Mutating a minibinder against an Hsp90 activator homologue

The target is an Actinomycetes protein annotated as containing an Activator of Hsp90 ATPase homologue 1/2-like C-terminal domain. The sequence used here may cover just one domain of it.

Target sequence: MTTTPSGFFQRRAEGPAVSFQRTFRAPAADVWDAITESDRLARWIGYWTGDPADGHVQFTMNAEGDENMTPARYDIRRCEPPTVLQVHTTDDFGTWDLIAELTEVEGVTTLTLSQIIDDVATIENTGPGWEYYLDRLVAAATGADPELIDFDDYYPAQQAYYLGIQQEVVDAG

Starting minibinder, 73 residues: RKKKLIKFMLYYAQTRALSLLENVGATEEEMEEVYEVFEELEEAVENGLSKKYFESLVKKLAELVKRIIRKHQ

The site spans loops, strands and helices of the target. It offers nonpolar side chains such as M69, F93, W96 and F151, interspersed with acidic ones such as E64, D91, D118, D119 and D152. The binder meets this surface mainly through its first and third helices.

Nothing here is measured in an assay: both the structures and the effects on binding are computed predictions. Each variant is built from, and compared with, the best design so far, called the working design.

1. L61Q puts a polar amide in place of a third-helix leucine that rests against target F93. Introducing it sharply decreases predicted affinity, and the starting design stays. No reliable bound arrangement emerges, so the new contacts are unknown. A reasonable inference is that glutamine cannot replace leucine's snug, nonpolar fit beside the ring.

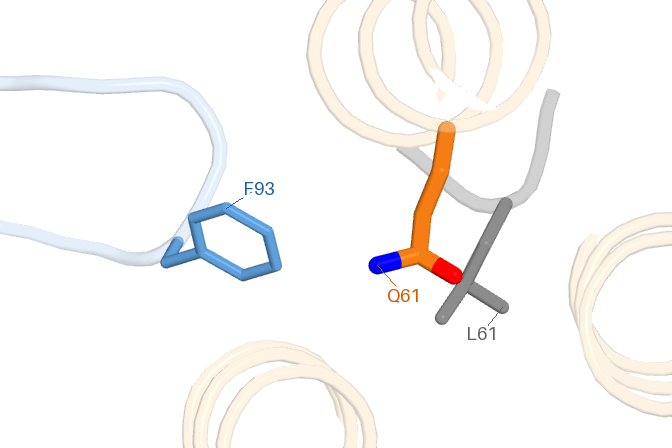
L61Q beside target F93, with the old side chain in gray, the new one in orange and target residues in blue. Each close-up shows one of several predicted models, with close polar atoms joined by dashes; the text follows the consensus of the predictions, so the two can differ.

2. Y12M replaces a first-helix tyrosine that hydrogen-bonds to target D91 and W96 and also lies against T126. The predicted binding outcome is a loss. Methionine touches target W96, N125 and T126 but makes neither hydrogen bond, which probably accounts for part of the cost. Binder K7 and Y11 also lose contact with target F151.

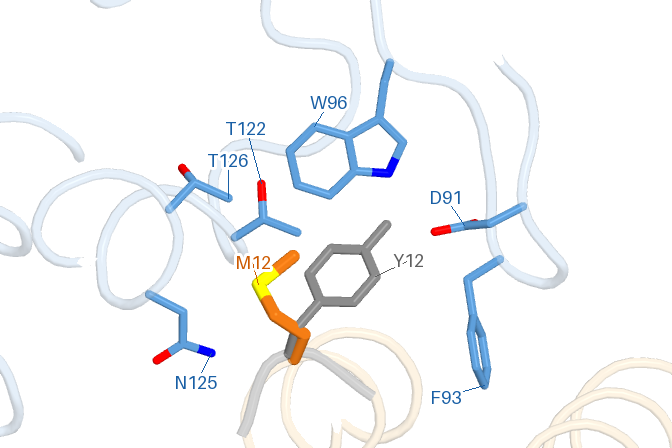
Y12M among target D91, W96, N125 and T126.

3. R16Y changes a first-helix arginine that forms salt bridges with target D118 and D119, hydrogen-bonds to the F93 backbone and leans on F93 and T122. My read on the prediction is probably a large loss in affinity. The variant cannot be placed on the target with confidence. Neutral tyrosine presumably leaves the two aspartates without their positive partner.

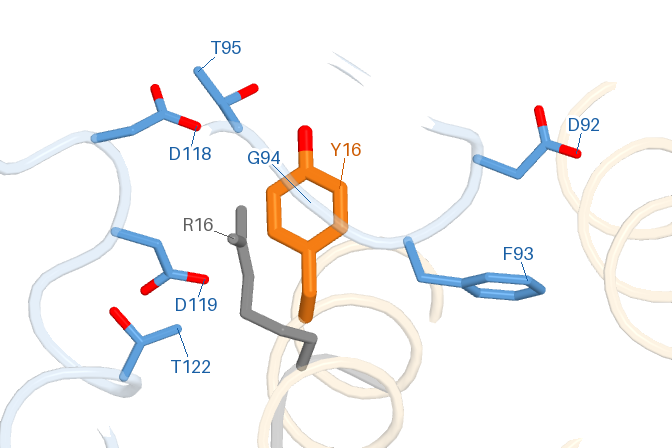
R16Y with target F93, D118, D119 and T122.

4. K2M alters a lysine in the binder's opening loop that only grazes target E64. Introducing it leaves predicted affinity essentially unchanged, and it is not kept. Methionine grazes the same residue, suggesting that the charge at this position contributes little.

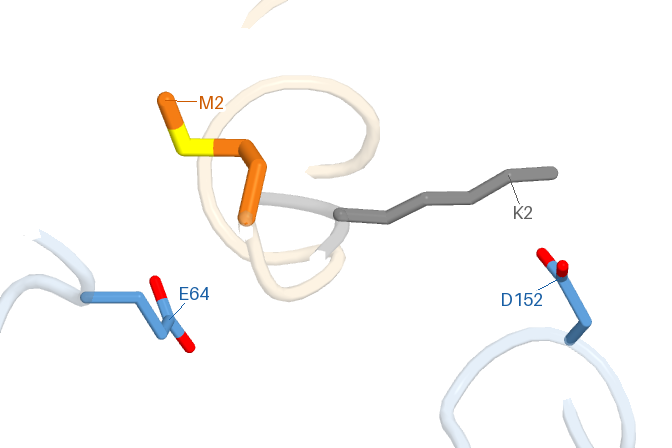
K2M near target E64 and D152.

5. L61F gives an aromatic ring to the third-helix position where leucine meets target F93. Against the working design, the computed outcome is a large loss. Phenylalanine still meets F93, but binder R1 and K7 lose their salt bridges to target E147 and D152. The bulkier ring may shift the binder. Taken with L61Q, this suggests that shape matters here as well as hydrophobicity.

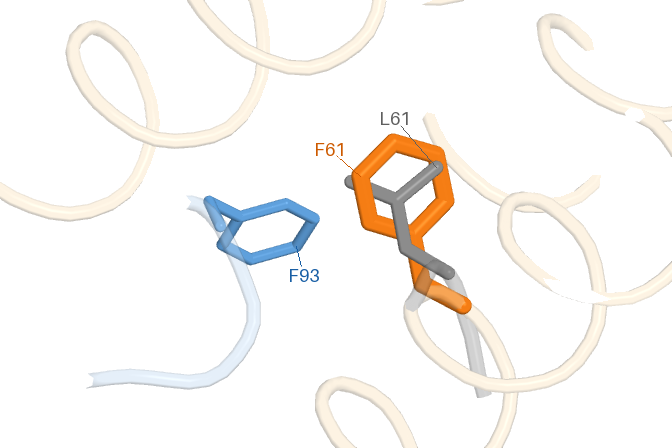
L61F next to target F93.

6. Y12D puts a short acid in place of the tyrosine that bonds to target D91 and W96. I read this as a probable loss in modelled affinity. Aspartate scarcely reaches target W96 and N125, and a new salt bridge from binder R16 to target D91 does not rescue it. Both replacements at position 12 point to the value of tyrosine's ring and hydroxyl, and negative charge near D91 may be a further problem.

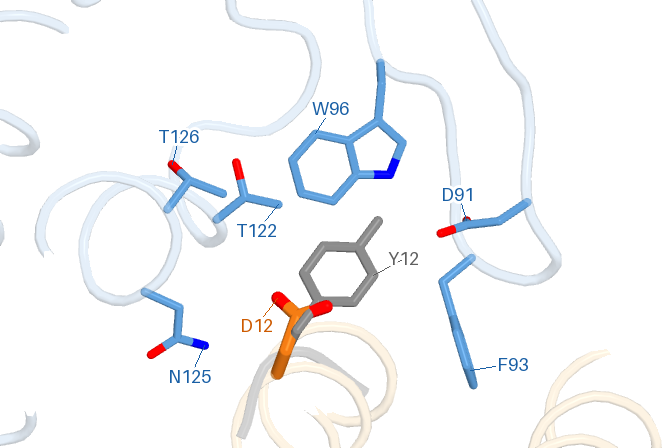
Y12D with target D91, W96, N125 and T126.

7. A17L enlarges a first-helix alanine that lies at the edge of contact with target F93. Introducing leucine greatly decreases expected affinity, so the starting design remains the working design. There is no trustworthy model of this complex. One plausible explanation is that the space beside F93 has room only for a small side chain.

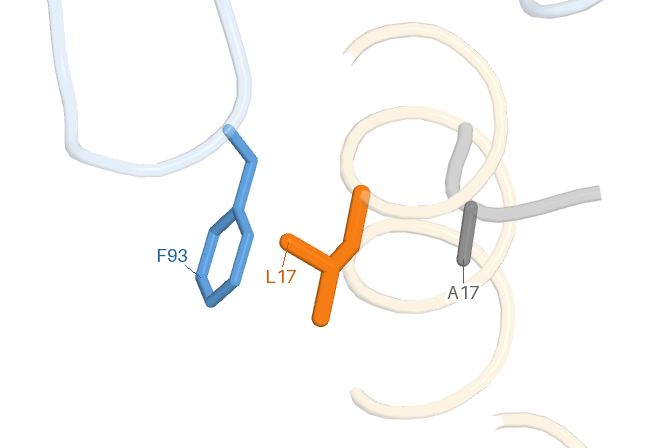
A17L beside target F93.

8. K4R changes a lysine at the start of the first helix that touches target E64 and F151, with a backbone hydrogen bond to E64. The predicted outcome is a gain, and K4R joins the working design. Arginine keeps the backbone bond, contacts and hydrogen-bonds to target Y132, and takes over the salt bridge to target E147 from binder R1. These contacts apparently outweigh its closeness to the positive charge of target R136.

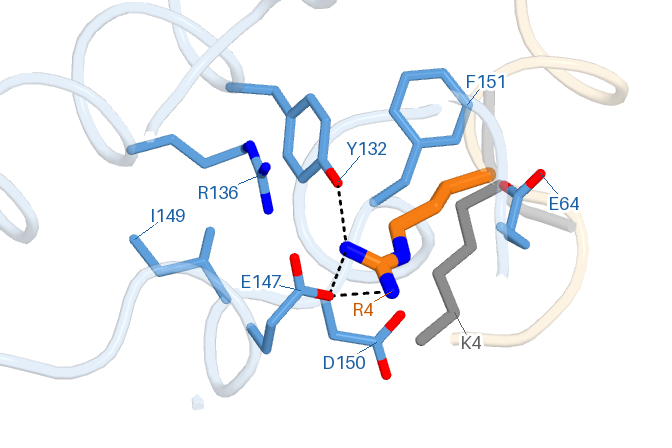
K4R among target E64, Y132, R136, E147 and F151.

9. K2G removes the side chain of the loop lysine that skims target E64. My read is probably no real difference in predicted affinity, and the lysine stays. Glycine skims E64 too. As with K2M, the side chain seems dispensable at this stage.

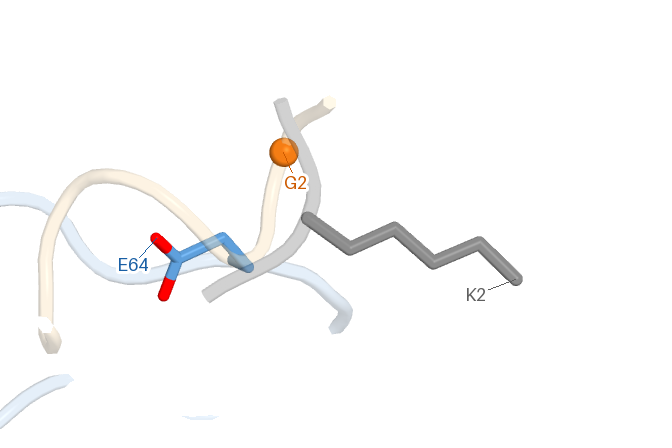
K2G near target E64.

10. R1L replaces the binder's first residue, which now only brushes target D150 and D152. Introducing it decreases computed affinity by a large margin. Leucine finds no lasting target contact, while binder Y12 loses its hydrogen bond to target W96 and binder E55 no longer rests against target T70. A greasy residue may suit this tip poorly, but the local contacts do not explain so large a drop.

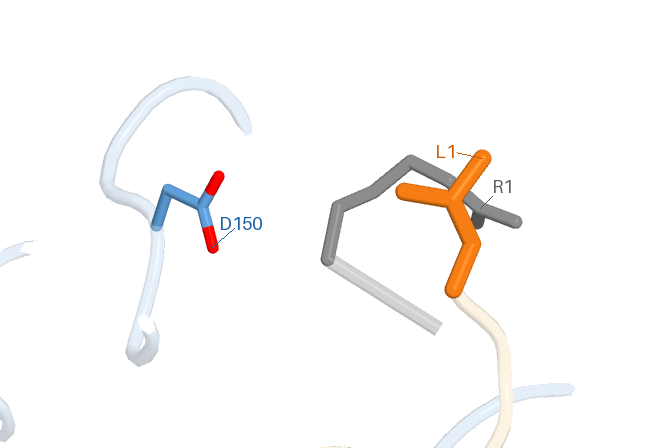
R1L with target D150.

11. R1Y puts an aromatic ring at the same tip, where arginine lightly touches target D150 and D152. Relative to the working design, the predicted result is a loss. Tyrosine just reaches target E64, and binder L5 loses its backbone hydrogen bond to that residue. Bulky, largely nonpolar groups here may disturb how the first helix sits.

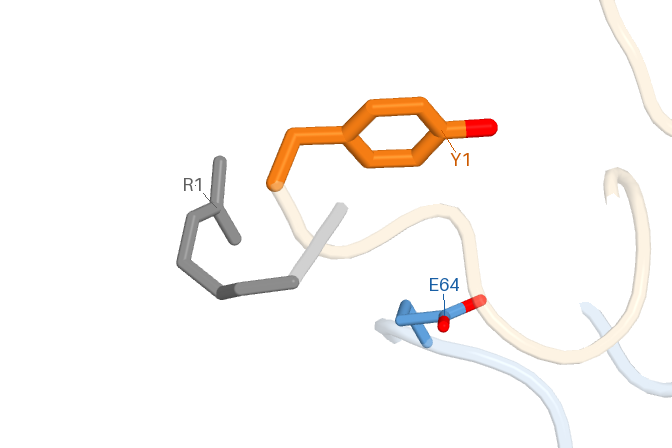
R1Y near target E64, with the old binder superimposed on the new pose.

12. Y11L changes a first-helix tyrosine that lies against target F151 and Y155. I read the prediction as a likely loss in affinity. Leucine keeps Y155 and gains contact and a backbone hydrogen bond with target N125, but both it and binder F8 lose target F151. Binder R4 also loses its hydrogen bond to target Y132. The tyrosine ring probably helps hold this aromatic cluster together.

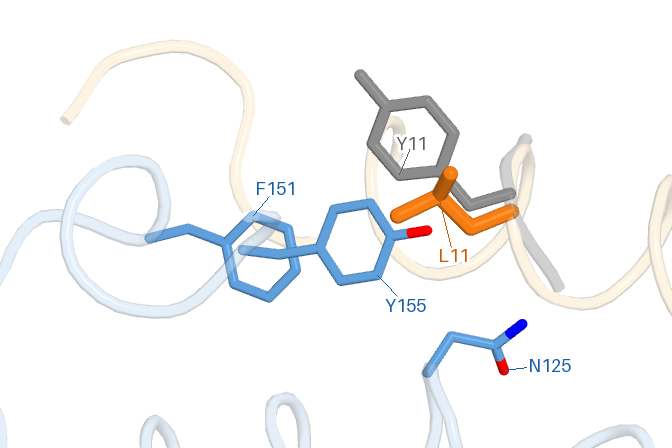
Y11L with target N125, F151 and Y155.

13. K51V shortens a third-helix lysine that contacts target E67 and M69 and makes a backbone hydrogen bond to E67. Introducing it increases predicted affinity, and it is carried forward alongside K4R. Valine keeps those contacts and adds target A63, although binder I6 loses target M69. A compact nonpolar group seems to fit this loop better, and the lysine had no salt bridge to give up.

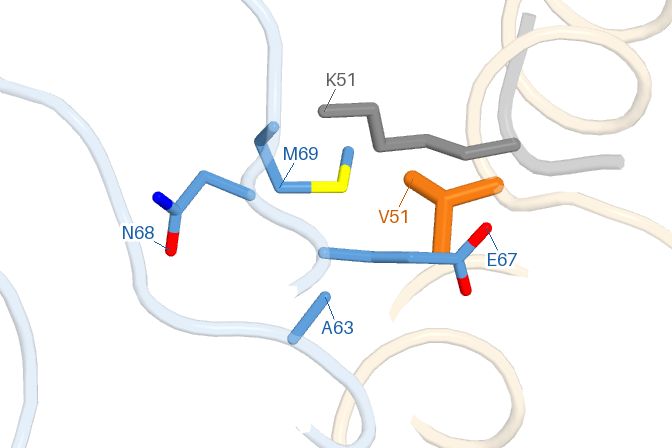
K51V against target A63, E67, N68 and M69.

14. R4N replaces the arginine, which now forms salt bridges with target E64 and E147 and presses against Y132 and the like-charged R136. The computed outcome is a gain, so the working design now carries N4 and V51. Asparagine keeps the backbone hydrogen bond to target E64, touches Y132 and F151, and hydrogen-bonds to Y132 and the F151 backbone. Well-placed neutral bonds and relief from repulsion probably repay the lost salt bridges.

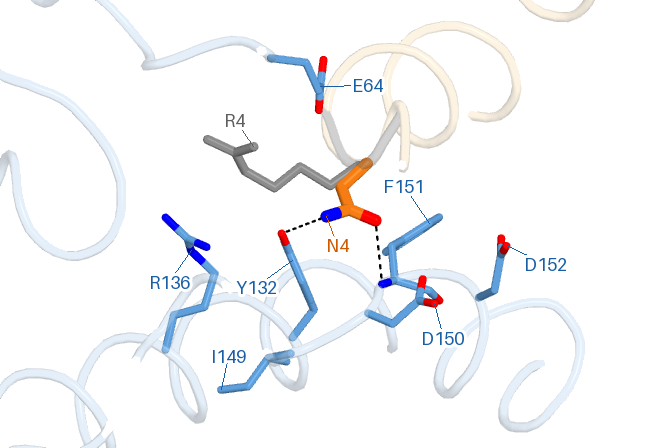
R4N among target E64, Y132, R136 and F151.

15. R1S puts a small polar residue at the binder's tip, where arginine now only grazes target E67. My read is that predicted affinity probably does not change, and arginine is retained. Serine brushes target D150, while binder K2 loses its contact there. Although the background differs, this suggests that R1L and R1Y suffer more from what they add than from the missing charge.

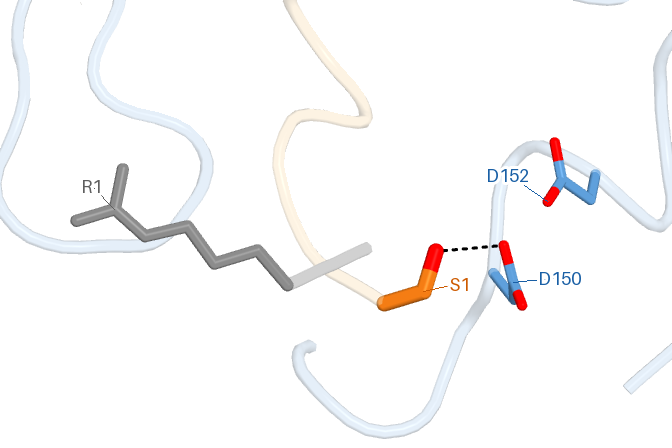
R1S near target D150 and D152, with the old binder superimposed on the new pose.

16. Q14R adds positive charge at a first-helix position with no persistent target contact. Introducing it leaves expected affinity about the same, and it is not adopted. Arginine finds no partner either. Even against an acidic site, extra charge appears to offer little when it is out of reach.

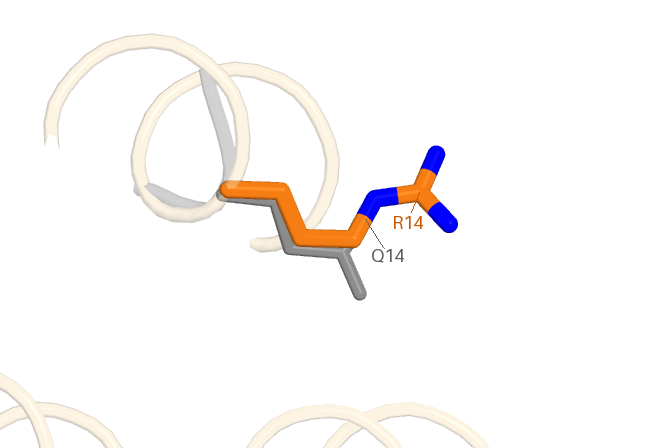
Q14R, with no target residue close enough to be drawn.

17. K7L replaces a first-helix lysine that lies along target F151 and forms a salt bridge with D152. The predicted binding outcome is a loss. Leucine preserves the F151 contact but cannot pair with the aspartate. Lysine probably suits this position because its carbon chain serves the ring while its charged tip serves the acid.

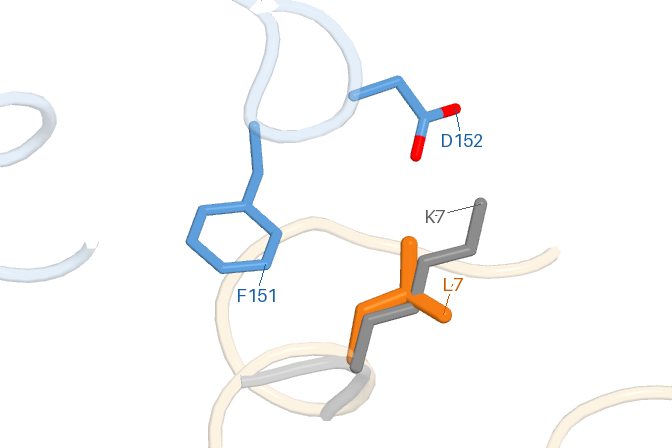
K7L beside target F151 and D152.

18. K3R changes an opening-loop lysine that scarcely reaches target E64. I read this as probably no real difference in computed affinity, and the working design stands. Arginine gains a salt bridge with E64, but binder M9 loses target M69 and binder K66 loses its salt bridge to target D92. The gain and losses may cancel.

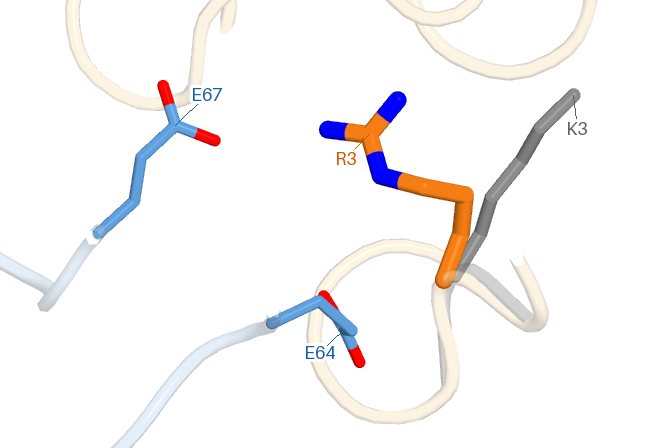
K3R near target E64 and E67.

The best design overall is variant 14, which differs from the start by K4N/K51V. It is predicted to bind far better than the starting design, and its interface is modelled with confidence.

Final sequence: RKKNLIKFMLYYAQTRALSLLENVGATEEEMEEVYEVFEELEEAVENGLSVKYFESLVKKLAELVKRIIRKHQ

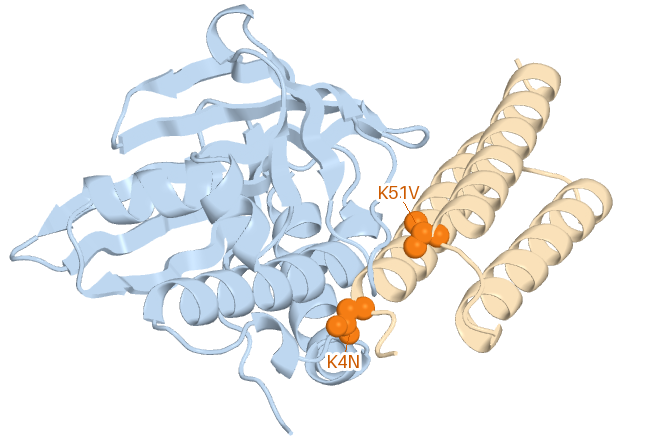
The whole final complex, with the target in pale blue, the binder in pale orange and the side chains changed by K4N/K51V as orange spheres.

The predictions favor a first helix that presents aromatic rings to the target. Binder F8 and Y11 meet target F151, while binder Y12 supplies a ring and hydrogen bonds at target D91 and W96. Positive charge is favored where it has a definite partner: binder K7 with target D152, and binder R16 with target D118 and D119. At binder position 4, the best residue tried is a small neutral amide that bonds to target Y132 and the F151 backbone without bringing a like charge close to R136.

On the third helix, the predictions favor aliphatic side chains of modest size: valine at position 51 against target A63 and M69, and leucine at 61 against target F93. The surroundings of F93 look especially intolerant, since every mutation tried at binder positions 16, 17 and 61 brings a large predicted loss.

The changes to avoid are added bulk at binder positions 17 and 61, a polar residue at 61, large hydrophobic residues at position 1, and removal of the tyrosines at 11 and 12 or the charges at 7 and 16. Binder positions 2, 3 and 14 tolerate the mutations tried but offer no predicted gain.